# Mutating a minibinder against a MarR family regulator

The starting design is a helical minibinder of 65 residues, modelled against a MarR family winged helix-turn-helix transcriptional regulator from Secundilactobacillus similis.

Target sequence: MSTQDLGHLIQVLNRHIFRYFVKVGDQLGISSMEVVFLNFFFENATQPIYQTDLERTFNIRSSTATTNVKLMVKKGLIKQIEDADDKRRKVLQPTDKALKLKEPLTAAQRQLERELTQDLSPVQREDFQQFLMAAIHLNYSYLSKKSSVFMFFKN

Starting binder: PSEYITEEQFQKVVDEIREELEEQGLMNSQLLAMDYASKRFKQRVAPLGAYSDELEDELFDALGL

Co-folded model of the target and the binder:
Amino acid sequence: MSTQDLGHLIQVLNRHIFRYFVKVGDQLGISSMEVVFLNFFFENATQPIYQTDLERTFNIRSSTATTNVKLMVKKGLIKQIEDADDKRRKVLQPTDKALKLKEPLTAAQRQLERELTQDLSPVQREDFQQFLMAAIHLNYSYLSKKSSVFMFFKN
Amino acid sequence: PSEYITEEQFQKVVDEIREELEEQGLMNSQLLAMDYASKRFKQRVAPLGAYSDELEDELFDALGL
Repeated sequence: MSTQDLGHLIQVLNRHIFRYFVKVGDQLGISSMEVVFLNFFFENATQPIYQTDLERTFNIRSSTATTNVKLMVKKGLIKQIEDADDKRRKVLQPTDKALKLKEPLTAAQRQLERELTQDLSPVQREDFQQFLMAAIHLNYSYLSKKSSVFMFFKN
Repeated sequence: PSEYITEEQFQKVVDEIREELEEQGLMNSQLLAMDYASKRFKQRVAPLGAYSDELEDELFDALGL
């Protein structure tokens, strides 16, 4: 019986979280993908951000990243700035329009976290966080053993 | 609800979206795959009055999302 498996429950929870951010995006006039990209820009505002950072962070093809970047530029959410030192790259920055979305997006994220955790004791919350972090590292450890054969030779 | 489309119509939509996800290389990002699949699904079934979160969950199950 897989419907009670923790992996299945996490998958179902992810679908509910996804729908939450679709609704947030609808209220703000942006897609859930644009919500995700904008949060990435807000979290990493202290350094230049390039399209390849989106490709790596979200594990998407260059053509897919280009399409979404062009759409967000057309919608006035991000701008591309030529990198004077490397003409093959453009720096991506949120616009003032997107920066006005930062507070409602942050509020939506805080509200989701509150609703997910409101019935948990502090000990339960800490235990669940540790479980999730350990599970993330376990999955990466399996993949890292296969992938990190190449990484053993880096240094 | 399911009374607005048949099982065959639903499976056809699933198969089309699966092909599109593979063609666009979205398989490695669950969030972006879900975003694409959800949008395409709504485009195909909402005009028929058939969209629901429950039917979309069936789509996600079929796609492994």

On the binder's second helix, L31 rests against target V36, L32 against target M33 and I60, M34 against target R15 and F18, and S38 against target F18. Binder D35 lies against target F18 and M33 and hydrogen-bonds to target S32. In the preceding loop, N28 and S29 hydrogen-bond to target N59 and F58, respectively. On the third helix, D53, E56 and D57 form salt bridges with target R19, D61 pairs with target R15, and F60 covers target R15 and F18.

All structures and binding outcomes here come from computation, not experiment. Each trial mutates the template, meaning the best design so far. Residues belong to the binder unless marked as the target's.

## Trial 1: E23->Y + Q30->Y + D57->W

This variant shows greatly reduced predicted binding. In the template, D57 forms a salt bridge with target R19, Q30 grazes target N14, and E23 has no lasting contact. The variant cannot be placed reliably on the target. Trading a charge partner of the arginine for a bulky ring may hurt, but the tyrosines could also be responsible.

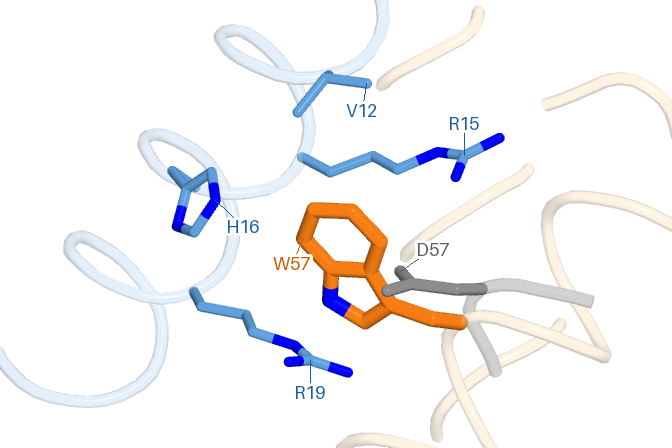
D57->W near target V12, R15, H16 and R19, with the old side chain gray, the new one orange and target residues blue. Here and below, any dashes link polar atoms that lie close in one sampled model; some don't hold up in repeat predictions, and the text doesn't count them.

## Trial 2: D35->A

D35->A is classed as affinity-enhancing in the prediction. The aspartate's hydrogen bond to target S32 and its contact with target F18 disappear, and alanine nestles against target S32 and M33. The binder shifts, bringing L32 onto target V36 and F37 and letting the E22 backbone hydrogen-bond to target R61. A small, neutral side chain probably suits this largely nonpolar patch better than a carboxylate, which is costly to bury. This variant becomes the template.

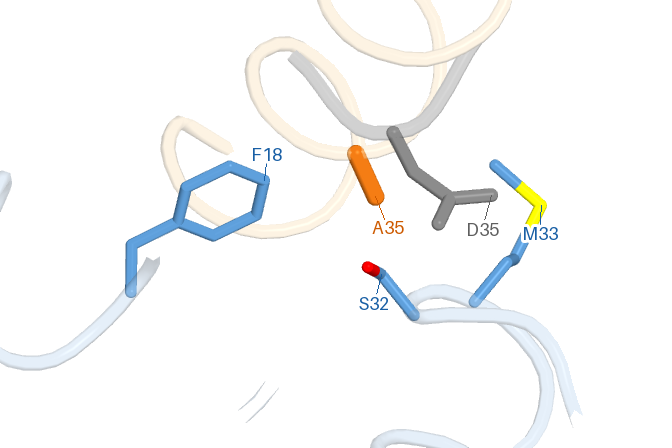
D35->A beside target F18, S32 and M33.

## Trial 3: M27->Y + A33->L + K42->M

Relative to the template, these mutations are predicted to strongly disfavor complex formation. Loop position 27 and second-helix position 33 make no persistent contact before or after. K42->M loses a faint contact with target V22, while the L65 backbone gains a hydrogen bond to target Q11. These small differences do not explain so large a drop.

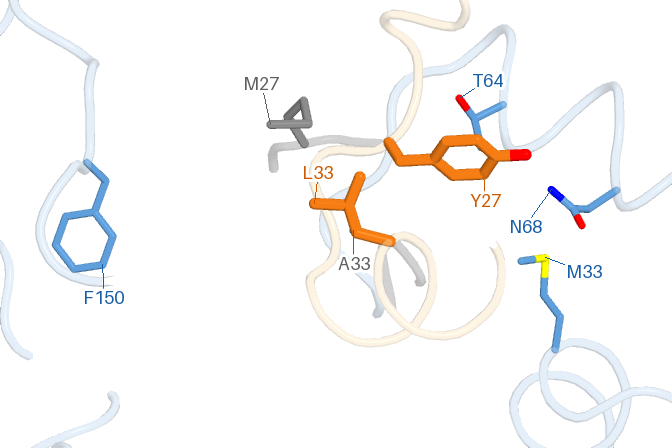
M27->Y + A33->L with target M33, T64, N68 and F150.

## Trial 4: G25->D + L26->F + Y51->F

This variant shows essentially unchanged predicted binding. All three positions lie in loops. D25 gains a salt bridge with target R61 and a hydrogen bond to its backbone. F26 keeps leucine's contact with target T64 and also reaches target M33 and I60. F51 loses a marginal contact with target R19, and D57 gains a salt bridge with target R15. The added contacts bring no net benefit, so the template stays.

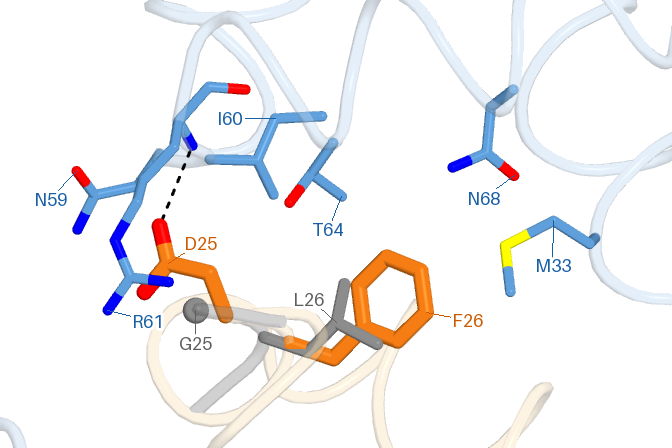
G25->D + L26->F with target M33, I60, R61 and T64.

## Trial 5: L31->F

The prediction classes L31->F as affinity-reducing. Leucine on the second helix contacts target V36, whereas phenylalanine also meets target F18 and S32. The rigid ring may be too bulky here, touching more of the target while fitting it less well.

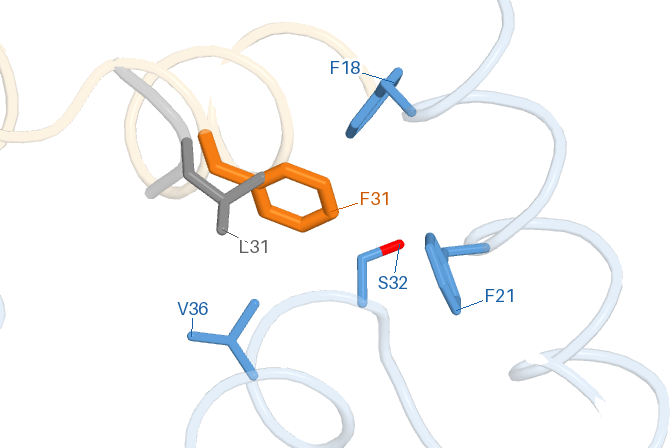
L31->F among target F18, F21, S32 and V36.

## Trial 6: M27->P

Compared with the template, M27->P seems to strongly disfavor the modelled complex. Neither residue engages the target consistently, so contacts offer no explanation. Proline restricts the backbone and may distort the loop leading into the second helix.

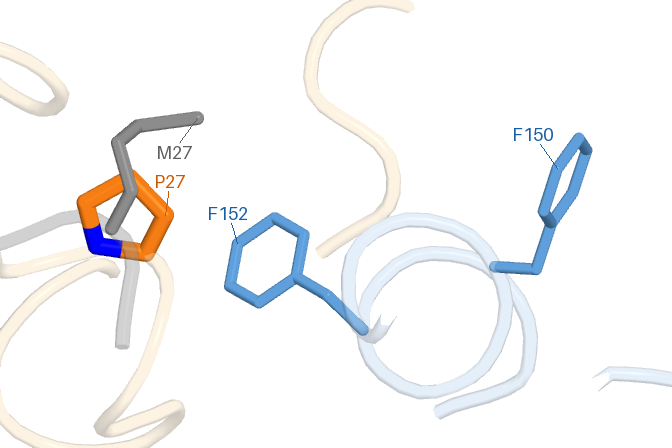
M27->P with target F150 and F152.

## Trial 7: L31->K

The L31->K variant shows much weaker predicted binding. Leucine sits against target V36, but with lysine no dependable binding arrangement emerges. A likely cause is the cost of holding a positive charge against a nonpolar surface.

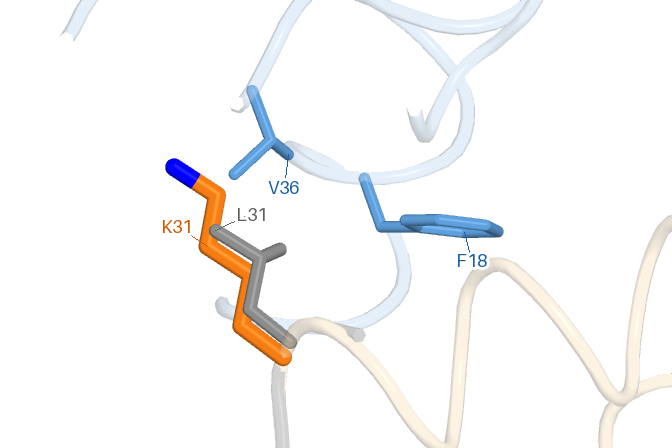
L31->K, laid onto the template's pose, near target F18 and V36.

## Trial 8: K42->F

K42->F is computed to be strongly affinity-reducing. Lysine on the second helix only brushes target V22, yet the variant's position on the target becomes uncertain. That light contact hardly explains the result, though a flexible, charged residue may suit the interface rim better than an aromatic ring.

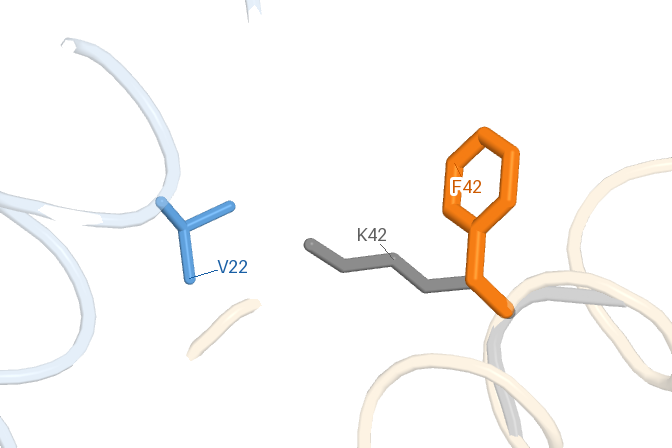
K42->F, laid onto the template's pose, near target V22.

## Trial 9: Q24->N + S29->D + L32->R

Against the template, this combination is expected to make complex formation far less favorable. Beforehand, the Q24 backbone hydrogen-bonds to target T64, S29 skims target F58, and L32 lies against target V36, F37 and F58. The variant has no trustworthy placement. Arginine in that hydrophobic patch is a plausible cause, although its effect is not isolated.

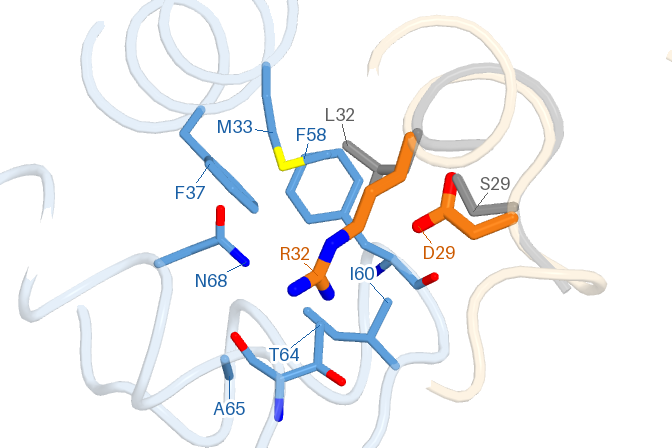
S29->D + L32->R, laid onto the template's pose, with target M33, F37, F58 and I60.

## Trial 10: Q24->K

The Q24->K variant shows reduced predicted binding. This first-helix position hydrogen-bonds to target T64 through its backbone, and lysine keeps the bond, so the contacts leave the loss unexplained. Added positive charge may be unwelcome near the target loop carrying R61.

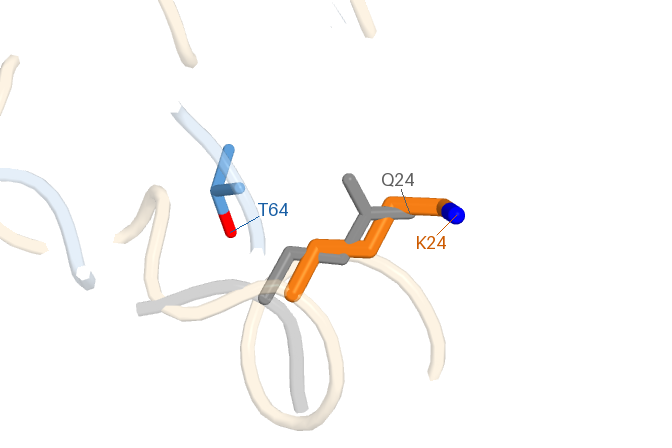
Q24->K beside target T64.

## Trial 11: Q24->R + L31->M + Y51->L

The prediction classes this set as strongly affinity-reducing. In the template, Q24 bonds to target T64, L31 meets target V36, and Y51 just reaches target R19. The new complex is too uncertain for its contacts to be read. R24 repeats the positive charge of trial 10, but any of the mutations could contribute.

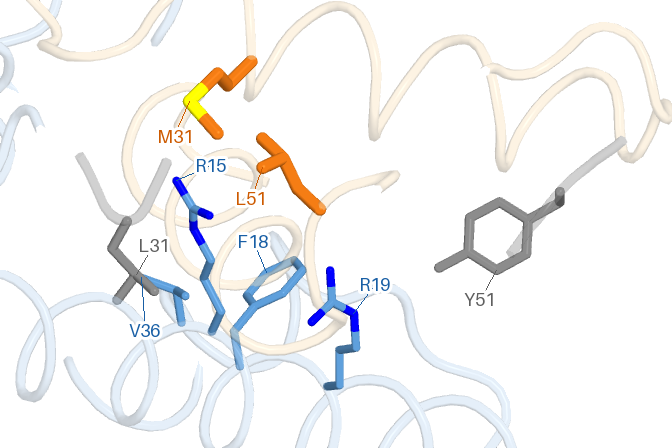
L31->M + Y51->L, laid onto the template's pose, with target R15, F18, R19 and V36.

## Trial 12: L32->F + F60->D + L63->Y

Relative to the template, these mutations seem to heavily disfavor the computed complex. L32 normally contacts target V36, F37 and F58, and F60 covers target R15 and F18, while L63 on the third helix has no regular partner. No reliable arrangement is found for the variant. Crowding at position 32 and loss of the ring at 60 are both possible causes.

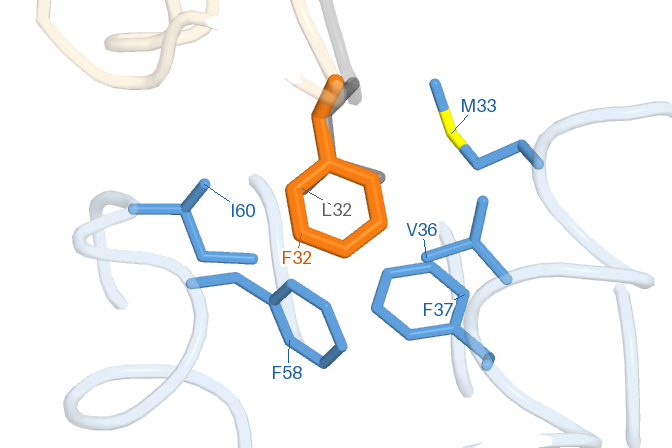
L32->F, laid onto the template's pose, among target M33, V36, F37, F58 and I60.

## Trial 13: S29->N

The S29->N variant shows improved predicted binding. In the template, the loop serine makes only glancing contact with target F58. Asparagine lies against that residue and hydrogen-bonds to its backbone, probably because the longer polar side chain spans the gap more easily. The new template carries D35->A + S29->N.

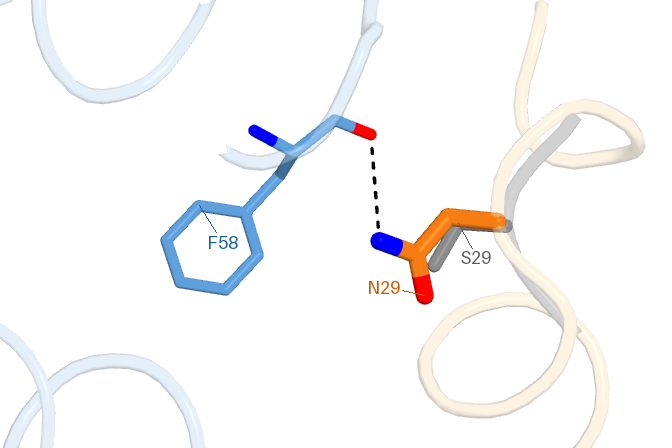
S29->N beside target F58.

## Trial 14: N28->G

N28->G is classed as affinity-neutral in the prediction. The loop asparagine leans on target N59, whereas glycine hydrogen-bonds to it through the binder backbone. One interaction may offset the loss of the other. The template keeps N28.

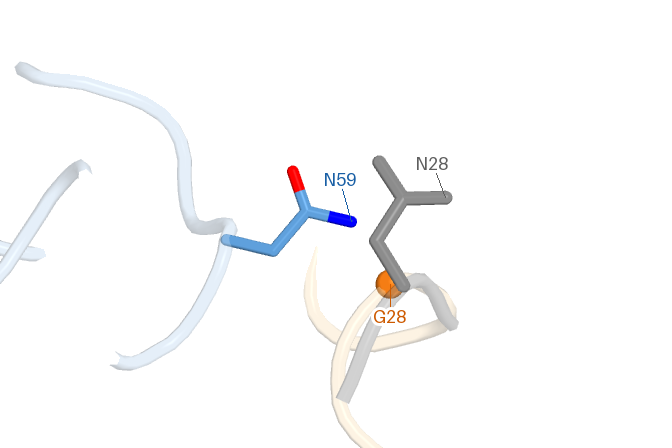
N28->G beside target N59.

## Trial 15: N28->G + L31->Q + Y51->F

Relative to the template, this combination is predicted to favor complex formation. G28 again swaps packing for a backbone hydrogen bond to target N59, Q31 retains leucine's contact with target V36, and F51 gives up a slight contact with target R19.

N28->G is neutral alone and Y51->F appears in a neutral set, which hints at L31->Q without isolating it. Glutamine may fit because it is slimmer than phenylalanine and lacks lysine's charge, but the contacts do not clearly explain the gain. All three mutations enter the template.

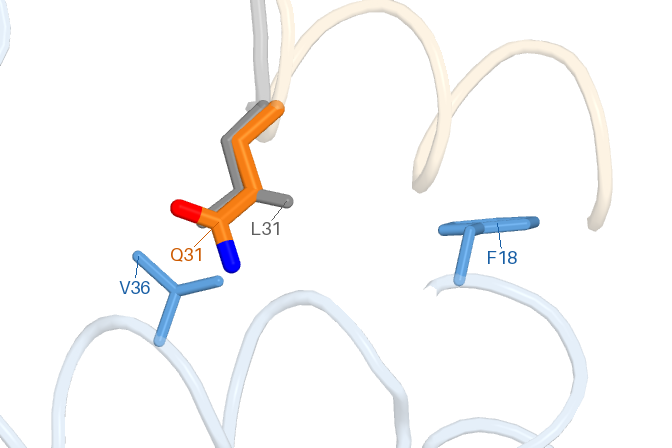
L31->Q near target F18 and V36.

## Trial 16: E22->Q + Q24->E + F60->Y

This variant shows reduced predicted binding. On the first helix, Q22 loses the backbone hydrogen bond to target R61 and only grazes it, while E24 preserves the bond to target T64. Y60 stays on target R15 but leaves target F18, which A35 now contacts. Either lost interaction could matter, and the template is kept.

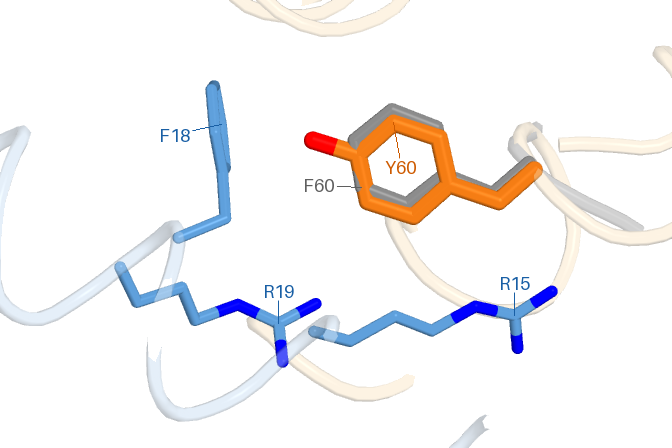
F60->Y with target R15, F18 and R19.

## The final design

The best design comes from trial 15 and carries N28->G + S29->N + L31->Q + D35->A + Y51->F. Its predicted binding is far better than that of the start, and its interface is modelled with confidence.

Final binder: PSEYITEEQFQKVVDEIREELEEQGLMGNQQLAMAYASKRFKQRVAPLGAFSDELEDELFDALGL

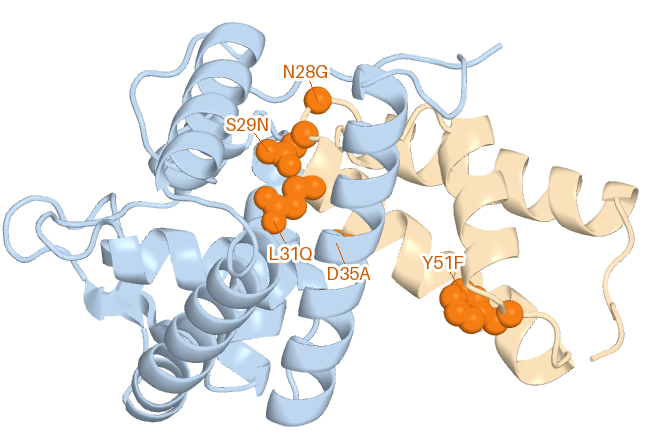
The whole final complex, with the target pale blue, the binder pale orange and side chains that differ from the start as orange spheres.

## What this target wants from a binder

The predictions favor a mostly nonpolar, uncharged center on the second helix: leucine at 32 against target M33, V36, F37 and F58, and a small alanine at 35 against target S32 and M33. Position 31 accepts leucine or glutamine beside target V36. Binder M34, S38 and F60 cover target F18, while acidic D53, E56, D57 and D61 pair with target R19 or R15, although none of these is tested alone.

Around the first loop, the predictions favor asparagine at 29, reaching the backbone of target F58. The binder backbone at 22 to 24 and 28 supplies hydrogen bonds to target R61, T64 and N59.

They disfavor aspartate at 35, lysine or phenylalanine at 31, lysine at 24, proline at 27 and phenylalanine at 42. Sets that replace L32, D57 or F60 also fare worse, though the cause is less certain.